The target was the surface antigen BspA-like protein from Brachyspira.

Target sequence: MLYAIKEINIPNSVNTIGAYAFQSCLNLEKIIFGDNLETIGDGAFIYCQSLKELTIPSSLKSIGNNAFDSASSLTTVTYLGKTPDDITTKGSGIFDNCTSLTTLIVPNATNPNDEKWKTFLGGKFTIVKQQ

Starting nanobody, numbered sequentially along the chain: QVQLQESGGGLVQAGGSLRLSCAASGRTSSIKQNGWFRQAPGKEREFVAAIILRFDYPNYADSVKGRFTISRDNAKNTVYLQMNSLKPEDTAVYYCAAFTLNEGGKVEVYWGQGTQVTVSS

The predicted pose of the binder on its target:
């Protein structure tokens, strides 16, 4: 648990972030995921209250329960995949208590108007746009 | 507001055991996570163990895995750190922490006063 860290760069060699790996990183403002990340574990970023933006790589296949729970400053998620169904294994409560979250950006979406984007990963996205 | 009171520190020989306690008072229903941190002289405060109350899920620093156990008695609002197979490098002031969810979903951290653990060779 890296309590004081403001930014984390996940190397391209990392394919899995373990359960609760970055729990309560209260000052974490920025995460850069590597291109080969496939799994984010349960609660991996729970209570990361300073996180403002999140970019989910197209490589991600699995995301656990409550992975971004209580990221209360998070406003915008960018997803680099093509469809709302590309992530096939997903937990519940991924964005629970993300009280500022409104916007999903899907630059590579094959259909950005798909209604499924509004609830992507259990979020409540009132704004879905391609850029 | 949460107040934390630690106890159980002391002097112990290498290989020995100690059990630290941390009793919470005040707005204890706001506590979402408890933790133990330690600070050796001349070093920065470092993570030892934490437990997320909602999931009853413990997490440990690599240096203490298999030797230390964090646990909680919810009825007493008390968190414990059982420290076994103690080494001289475990010598530090140990601090209890409470991570509370307050107004508008903001997490705040409250600290105890610290308790000294000294492990002699």
């Amino acid at each position: 648990m890296l309590y004081a860290i403001k930014e984390i760069n996940i190397p391209n060699s990392v394919n899995t972030i373990g359960a609760y790996a970055f729990q309560s990183c209260l000052n974490l403002e920025k995460i850069i995921f590597g291109d080969n990340l496939e799994t984010i574990g349960d609660g991996a970023f729970i209570y990361c209250q300073s996180l403002k933006e999140l970019t989910i790589p197209s490589s991600l296949k699995s995301i656990g329960n409550n992975a971004f729970d209580s990221a209360s400053s998070l406003t915008t998620v960018t997803y680099l995949g093509k469809t709302p169904d590309d992530i096939t294994t997903k937990g519940s409560g991924i964005f629970d208590n993300c009280t500022s979250l409104t916007t999903l950006i899907v630059p590579n979406a094959t259909n950005p108007n798909d209604e499924k984007w509004k609830t992507f990963l259990g979020g409540k996205f009132t704004i879905v746009k391609q850029q | 507001q949460v107040q934390l009171q630690e106890s159980g520190g002391g002097l112990v020989q290498a290989g020995g055991s100690l059990r630290l306690s941390c009793a919470a008072s005040g707005r204890t229903s706001s506590i979402k996570q408890n933790g133990w941190f330690r600070q050796a002289p001349g070093k920065e405060r470092e993570f030892v163990a934490a437990i997320i109350l909602r999931f009853d899920y413990p997490n440990y620093a690599d240096s203490v895995k298999g030797r230390f156990t964090i646990s909680r008695d919810n009825a007493k609002n008390t968190v414990y750190l059982q420290m076994n197979s103690l080494k001289p490098e475990d010598t530090a002031v140990y601090y209890c922490a409470a991570f509370t969810l307050n107004e508008g979903g903001k997490v705040e951290v409250y600290w105890g006063q610290g308790t000294q653990v000294t492990v002699s060779s």

All structures and binding outcomes described here came from computation, and none was measured.

The first variant changed the nanobody's Asn59 to Val and Gly104 to Arg. Asn59, in CDR2, had grazed target Tyr20 and Gln23, while Gly104, in CDR3, had no steady partner. Predicted affinity fell, and the starting sequence remained the working design. The variant could not be placed reliably on the target, so its contacts offered no explanation.

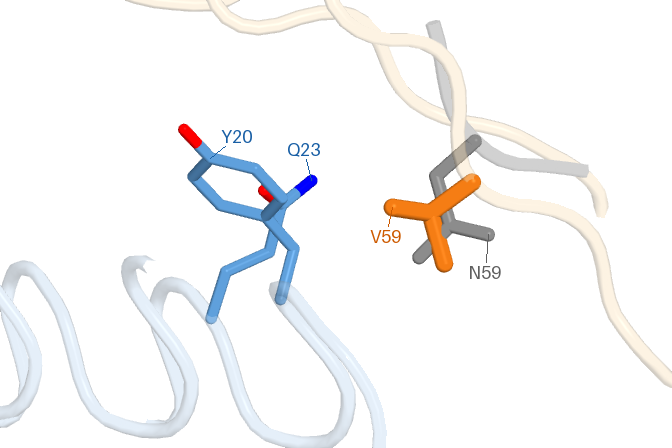
Asn59 to Val near target Tyr20 and Gln23, with the old side chain gray, the new one orange and target residues blue. Throughout, dashed lines are the polar contacts of just the one model drawn; only those that persist from model to model count as bonds in the text.

Next came Lys32 to Arg and Gln33 to Glu in CDR1, with Leu101 to Gln in CDR3. Lys32 had rested against target Tyr47, Gln33 had hydrogen-bonded to target Gln23 and Ser24, and Leu101 had made no lasting contact. Predicted affinity was about level, and the mutations were not kept. Arg32 and Glu33 retained the same partners, plausibly because each resembled the residue it replaced. Binder Asn59 gained a hydrogen bond to the backbone of target Tyr20, without evident net benefit.

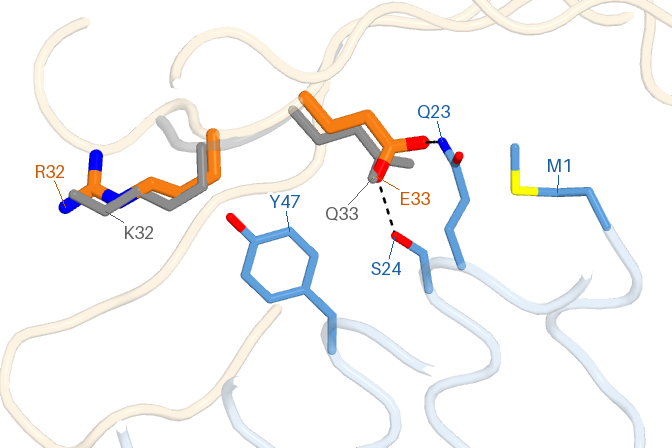
Gln33 to Glu and Lys32 to Arg, with target Gln23, Ser24 and Tyr47.

Tyr57 to His in CDR2 was paired with Val107 to Leu in CDR3. Tyr57 had lain against target Tyr20, while Val107 had touched target Leu26 and Tyr47 and made a backbone hydrogen bond to Gln49. Predicted affinity rose sharply, and this became the working design. Both new residues kept their partners, but the surroundings shifted. Binder Ile52, Asn59 and Lys106 engaged target Ile46, Gln23 and Gln49 respectively, while binder Lys32 eased off Tyr47 and Phe55 left Tyr20. The longer leucine may have filled its hydrophobic patch better, though either mutation could have contributed.

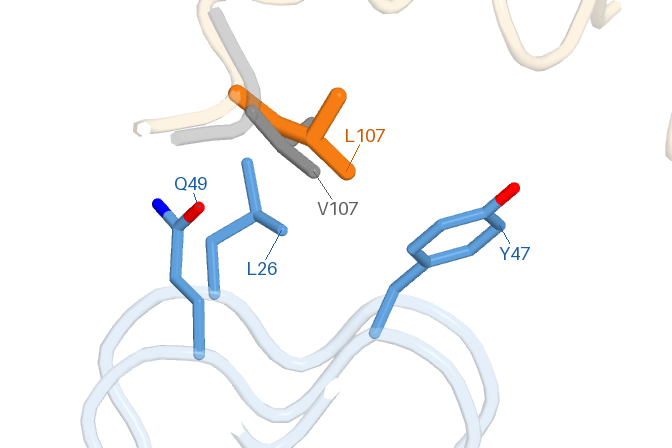
Val107 to Leu, with target Leu26, Tyr47 and Gln49.

The following variant combined Gln33 to Ser, Asn59 to Tyr and Leu107 to Phe. Gln33 and Asn59 had both hydrogen-bonded to target Gln23, and Leu107 had sat against target Leu26 and Tyr47. Predicted affinity fell steeply, and no dependable binding arrangement emerged. Serine may have been too short to reach its partners, or the new rings too bulky.

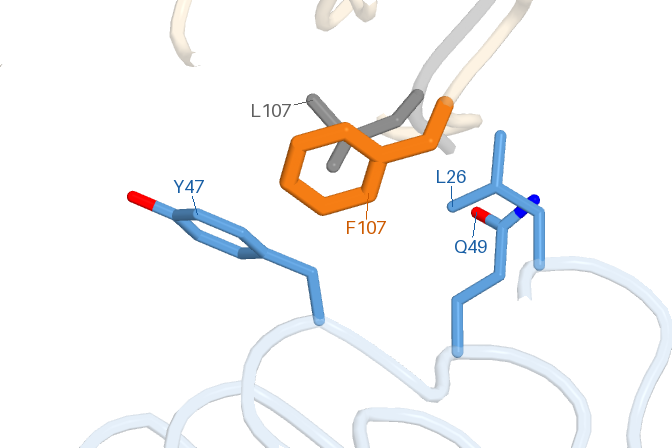
Leu107 to Phe, with target Leu26, Tyr47 and Gln49.

Gln33 to Gly was then tried with Phe55 to Met. Gln33 had bonded to target Gln23 and Ser24, and Phe55, in CDR2, had covered target Ile46 and Asn66. The result was a large fall in predicted affinity. Gly33, having no side chain, made no steady contact, and Met55 lay against target Tyr20 and Ile46. Binder Ile52 and Asn59 also lost contacts, suggesting that the disturbance had spread along CDR2.

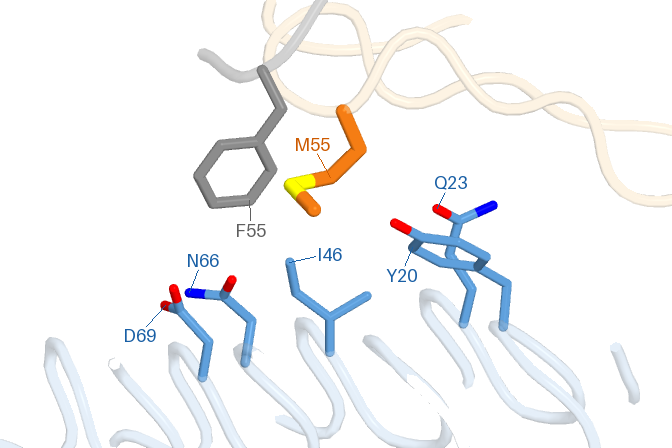
Phe55 to Met, with target Tyr20, Ile46 and Asn66.

Another variant carried Arg54 to Ser, Gly105 to Ala and Leu107 to Val. Arg54, in CDR2, had formed a salt bridge with target Asp69. In CDR3, Gly105 had brushed target Ser72, and Leu107 had covered target Leu26 and Tyr47. Predicted affinity fell far below that of the working design, and the complex could not be modelled with confidence. Removing the charge pair and shortening residue 107 were both plausible causes.

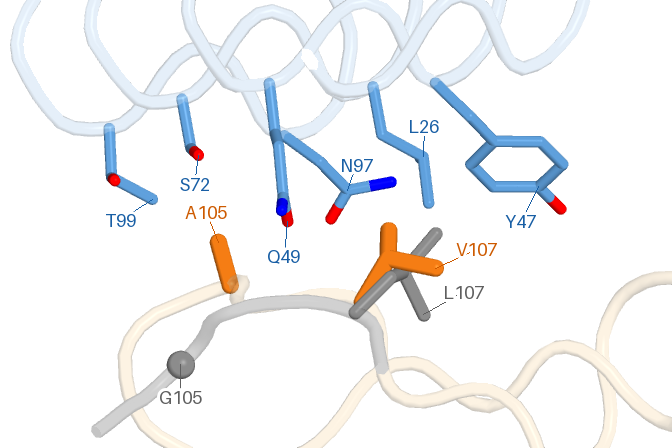
Leu107 to Val and Gly105 to Ala, with target Leu26, Tyr47, Gln49 and Ser72.

Lys32 to Ile, Phe55 to Tyr and Leu107 to Ile came together. On the target, Lys32 had only skimmed Tyr47, Phe55 had met Ile46 and Asn66, and Leu107 had met Leu26 and Tyr47. Predicted affinity fell. Yet Ile32 settled against Tyr47, Tyr55 added hydrogen bonds to target Asn66 and Asp69, and Ile107 added packing on target Gln49. Elsewhere, binder Asn59 and Lys106 lost their contacts with target Gln23 and Gln49. The new hydrogen bonds may not have repaid those losses and the cost of taking a hydroxyl out of water.

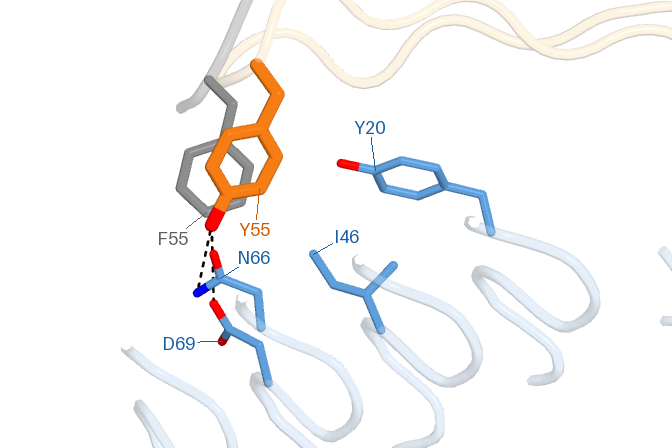
Phe55 to Tyr, with target Ile46, Asn66 and Asp69.

Gln33 to Glu and Leu101 to Gln returned, this time with Phe99 to Leu in CDR3. Gln33 had bonded to target Gln23 and Ser24, Phe99 had leaned on target Ser24 and Leu26, and Leu101 had no stable partner. Predicted affinity rose, and all three entered the working design. Glu33 kept the hydrogen bonds, Gln101 stayed unengaged, and Leu99 joined Leu107 against target Leu26 and Tyr47. Leu107 also took over from binder Lys106 in packing against target Gln49. The other two mutations had appeared in a neutral variant, which hinted that Leu99 helped, although the different backgrounds left this unproven.

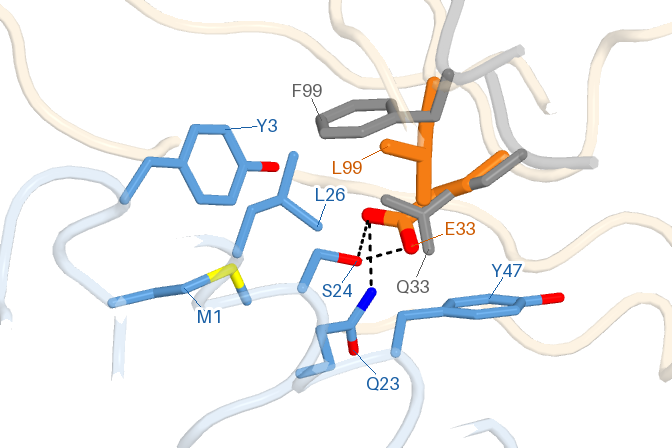
Gln33 to Glu and Phe99 to Leu, with target Gln23, Ser24, Leu26 and Tyr47.

The next mutations were Leu99 to Phe and Leu107 to Val. Both leucines had pressed against target Leu26 and Tyr47. Predicted affinity fell sharply. Phe99 and Val107 each still touched Leu26, and the backbone bond to target Gln49 survived, but neither packed against Tyr47. Covering that aromatic ring therefore seemed an important job of the leucine pair.

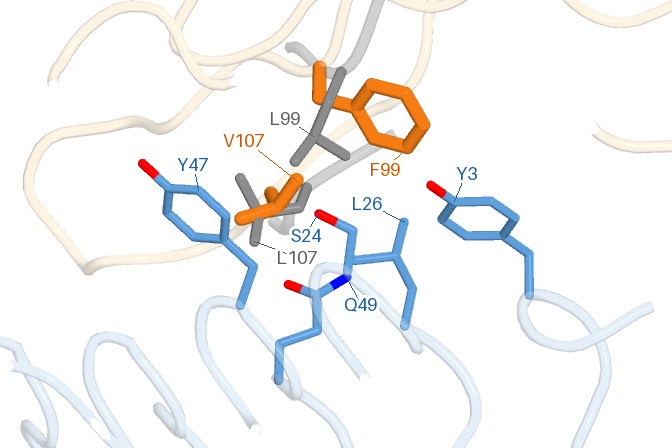
Leu107 to Val and Leu99 to Phe, with target Leu26, Tyr47 and Gln49.

Leu99 to Phe was also combined with His57 to Tyr. Leu99 had contacted target Leu26 and Tyr47, and His57 target Tyr20. Predicted affinity fell, though less than in the preceding variant. Tyr57 stayed on Tyr20, while Phe99 traded Tyr47 for target Ser24. Binder Lys106 gained contacts with target Gln49 and Ser73 as Leu107 lost its packing on Gln49. Since both variants shared Phe99, valine at 107 appeared costlier than tyrosine at 57.

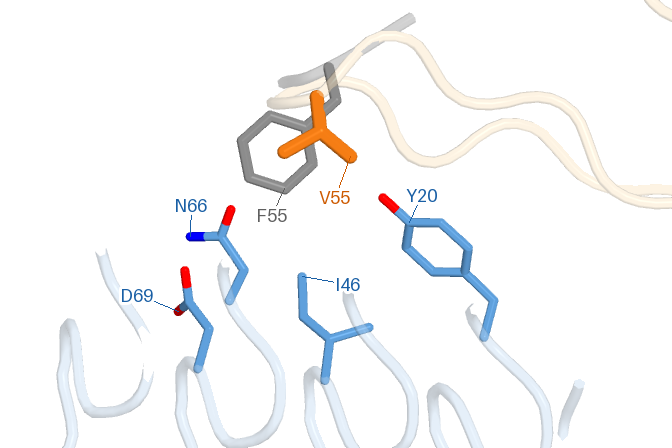
Phe55 to Val, with target Tyr20, Ile46 and Asn66.

Between those two variants, the same working design had received Phe55 to Val, Asn59 to Tyr and Lys106 to Gln. Phe55 had covered target Ile46 and Asn66, Asn59 had bonded to the backbone of target Tyr20, and Lys106 had grazed target Gln49. Predicted affinity fell a long way. Val55 touched Tyr20 instead, Tyr59 merely brushed target Met1, and Gln106 stayed at the edge of Gln49. Losing two CDR2 footholds was the likely cause.

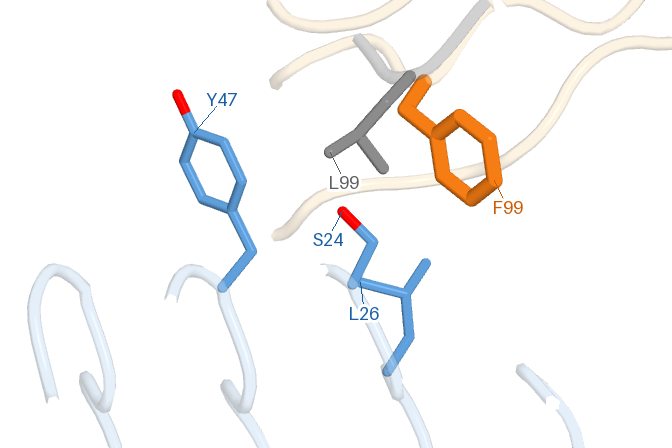
Leu99 to Phe in the variant that also carried His57 to Tyr, with target Ser24, Leu26 and Tyr47.

A further variant brought Ile52 to Val, His57 to Ser and Gly104 to Ser. Ile52, in CDR2, had touched target Tyr20 and Gln23, His57 had rested on Tyr20, and Gly104 had no regular contact. Predicted affinity rose, making this the working design. Val52 kept only Tyr20, Ser104 remained unengaged, and Ser57 both packed against Tyr20 and hydrogen-bonded to it. That bond offered a plausible explanation, though the three mutations were not separated.

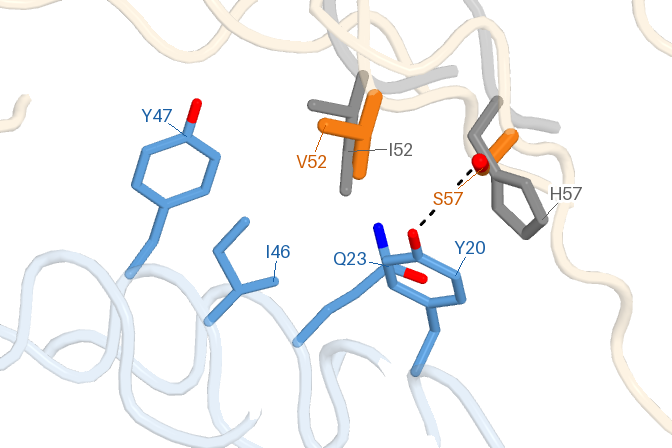
Ile52 to Val and His57 to Ser, with target Tyr20, Gln23 and Ile46.

Lys32 to Arg was then paired with Ser57 to His. Lys32 had lain along target Tyr47, and Ser57 had bonded to target Tyr20. A fall in predicted affinity followed. Arg32 kept its contact and binder Glu33 reached target Met1, but His57 touched Tyr20 without the hydrogen bond. Because Arg32 had appeared in a neutral variant, losing the serine seemed the likelier cause.

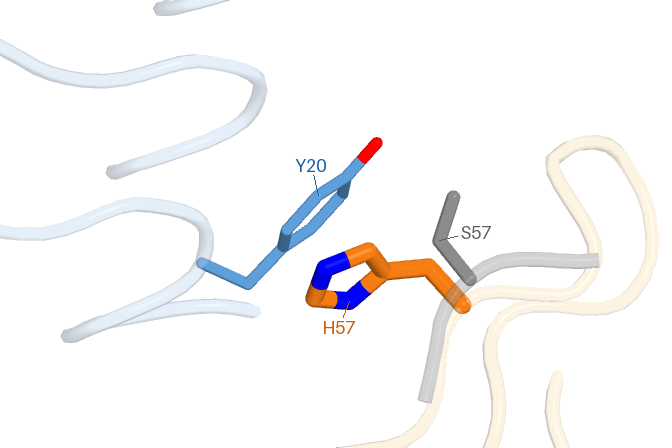
Ser57 to His, with target Tyr20.

Ser57 to Arg came next, with Val109 to Ile in CDR3. Ser57 had held its bond to target Tyr20, and Val109 had only just reached target Leu26. Predicted affinity fell. Ile109 made fuller contact with Leu26, but Arg57, like histidine, lay against Tyr20 without bonding to it. This again suggested that a short hydroxyl side chain suited the spot.

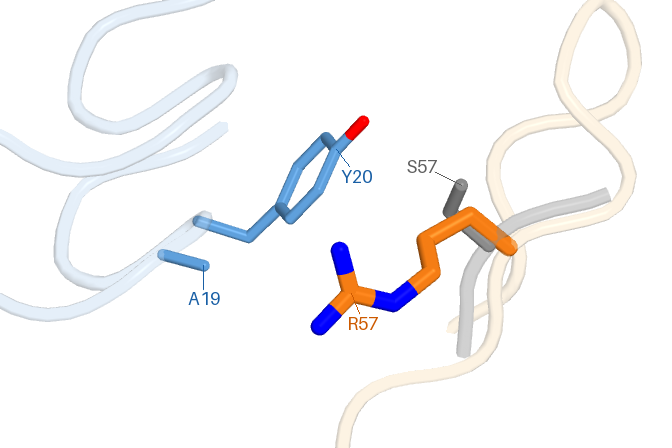
Ser57 to Arg, with target Ala19 and Tyr20.

Glu33 to Tyr, Phe55 to Leu and Leu99 to Tyr were made together. On the target, Glu33 had bonded to Gln23 and Ser24, Phe55 had covered Ile46 and Asn66, and Leu99 had touched Leu26 and Tyr47. Predicted affinity fell heavily. Tyr33 reached Tyr47 but lost the Ser24 bond, Leu55 lost Ile46, and Tyr99 exchanged Tyr47 for Ser24. Binder Val52 and Ser57 stopped packing against target Tyr20, so the added rings may have displaced the nanobody.

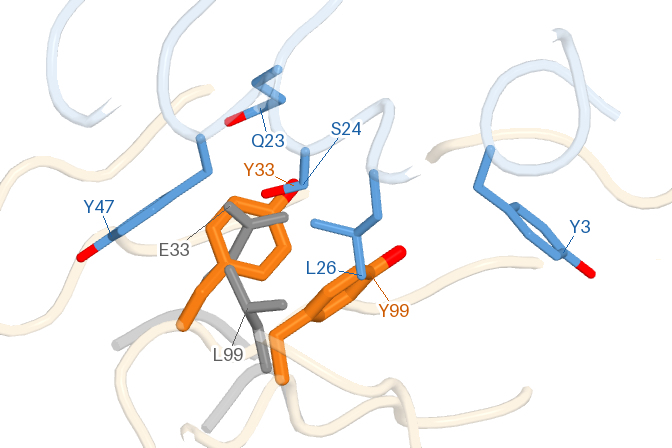
Glu33 to Tyr and Leu99 to Tyr, with target Gln23, Ser24, Leu26 and Tyr47.

Another combination was Glu33 to Thr, Leu99 to Tyr and Leu107 to Asn. Glu33 had engaged target Gln23 and Ser24, and the leucines had shared target Leu26 and Tyr47. Predicted affinity fell greatly, with no trustworthy model of the complex. A polar asparagine probably suited the hydrophobic patch poorly, but any of the three could have contributed.

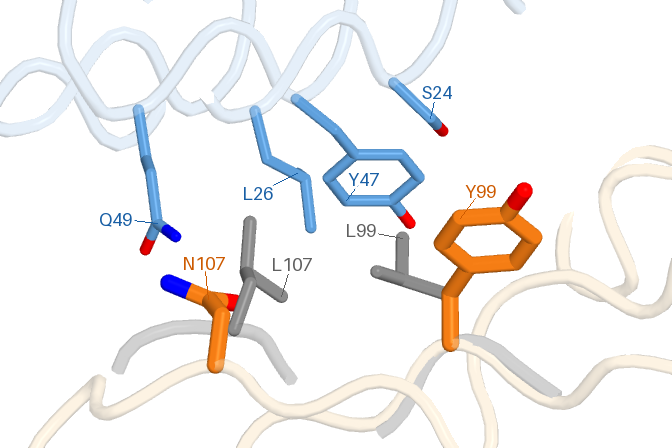
Leu107 to Asn and Leu99 to Tyr, laid onto the earlier design's pose, with target Leu26, Tyr47 and Gln49.

Phe55 to Met was tried with Ser57 to Ala and Leu99 to Ser. On the target, Phe55 had contacted Ile46 and Asn66, Ser57 had bonded to Tyr20, and Leu99 had met Leu26 and Tyr47. Predicted affinity fell steeply. Met55 kept both partners, but Ala57 lacked the hydrogen bond, and Ser99 only brushed target Met1, Tyr3 and Ser24. Losing both a polar bond and hydrophobic cover could have explained the fall.

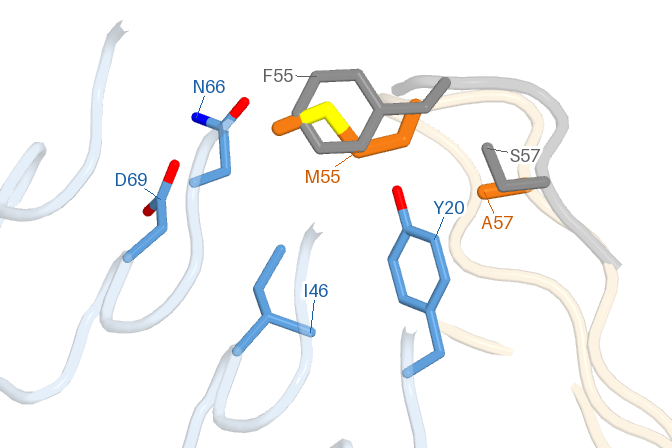
Phe55 to Met and Ser57 to Ala, with target Tyr20, Ile46 and Asn66.

The best design overall carried Gln33 to Glu, Ile52 to Val, Tyr57 to Ser, Phe99 to Leu, Leu101 to Gln, Gly104 to Ser and Val107 to Leu. Its predicted affinity was far above the start's, and its interface was modelled with confidence.

Final sequence: QVQLQESGGGLVQAGGSLRLSCAASGRTSSIKENGWFRQAPGKEREFVAAIVLRFDSPNYADSVKGRFTISRDNAKNTVYLQMNSLKPEDTAVYYCAALTQNESGKLEVYWGQGTQVTVSS

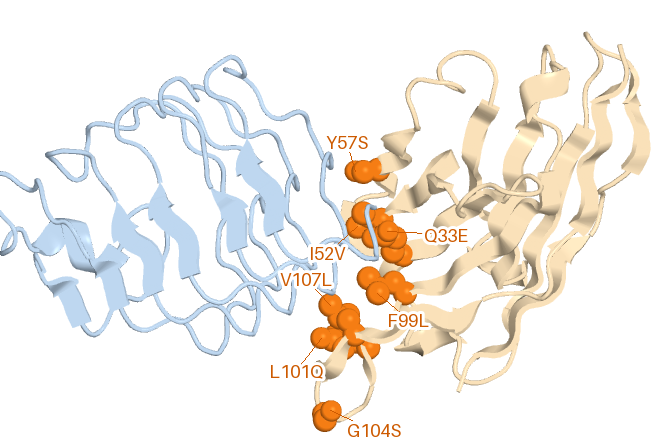
The final complex, with the target pale blue, the binder pale orange and side chains that differ from the start as orange spheres.

The predictions favored leucines at binder positions 99 and 107, covering target Leu26 and Tyr47, with a backbone bond from 107 to target Gln49. In CDR2 they favored Phe55 against target Ile46 and Asn66, and a small hydrogen-bonding serine at 57, with Val52 and Asn59 alongside it at target Tyr20. Glutamate or glutamine at 33 reached both target Gln23 and Ser24. The best design also kept Arg54 paired with target Asp69, Lys32 on target Tyr47, and framework Phe37 and Phe47 on target Tyr3 and Met1.

The changes to avoid, all judged in combination with others, were aromatic or small polar residues at 99, anything tried other than leucine at 107, short or aromatic residues at 33, large ones at 57, and replacement of Arg54, Phe55 or Asn59. Extra bulk or extra contacts did not reliably raise predicted affinity, and the predictions instead favored modest side chains matched to the chemistry of their partners.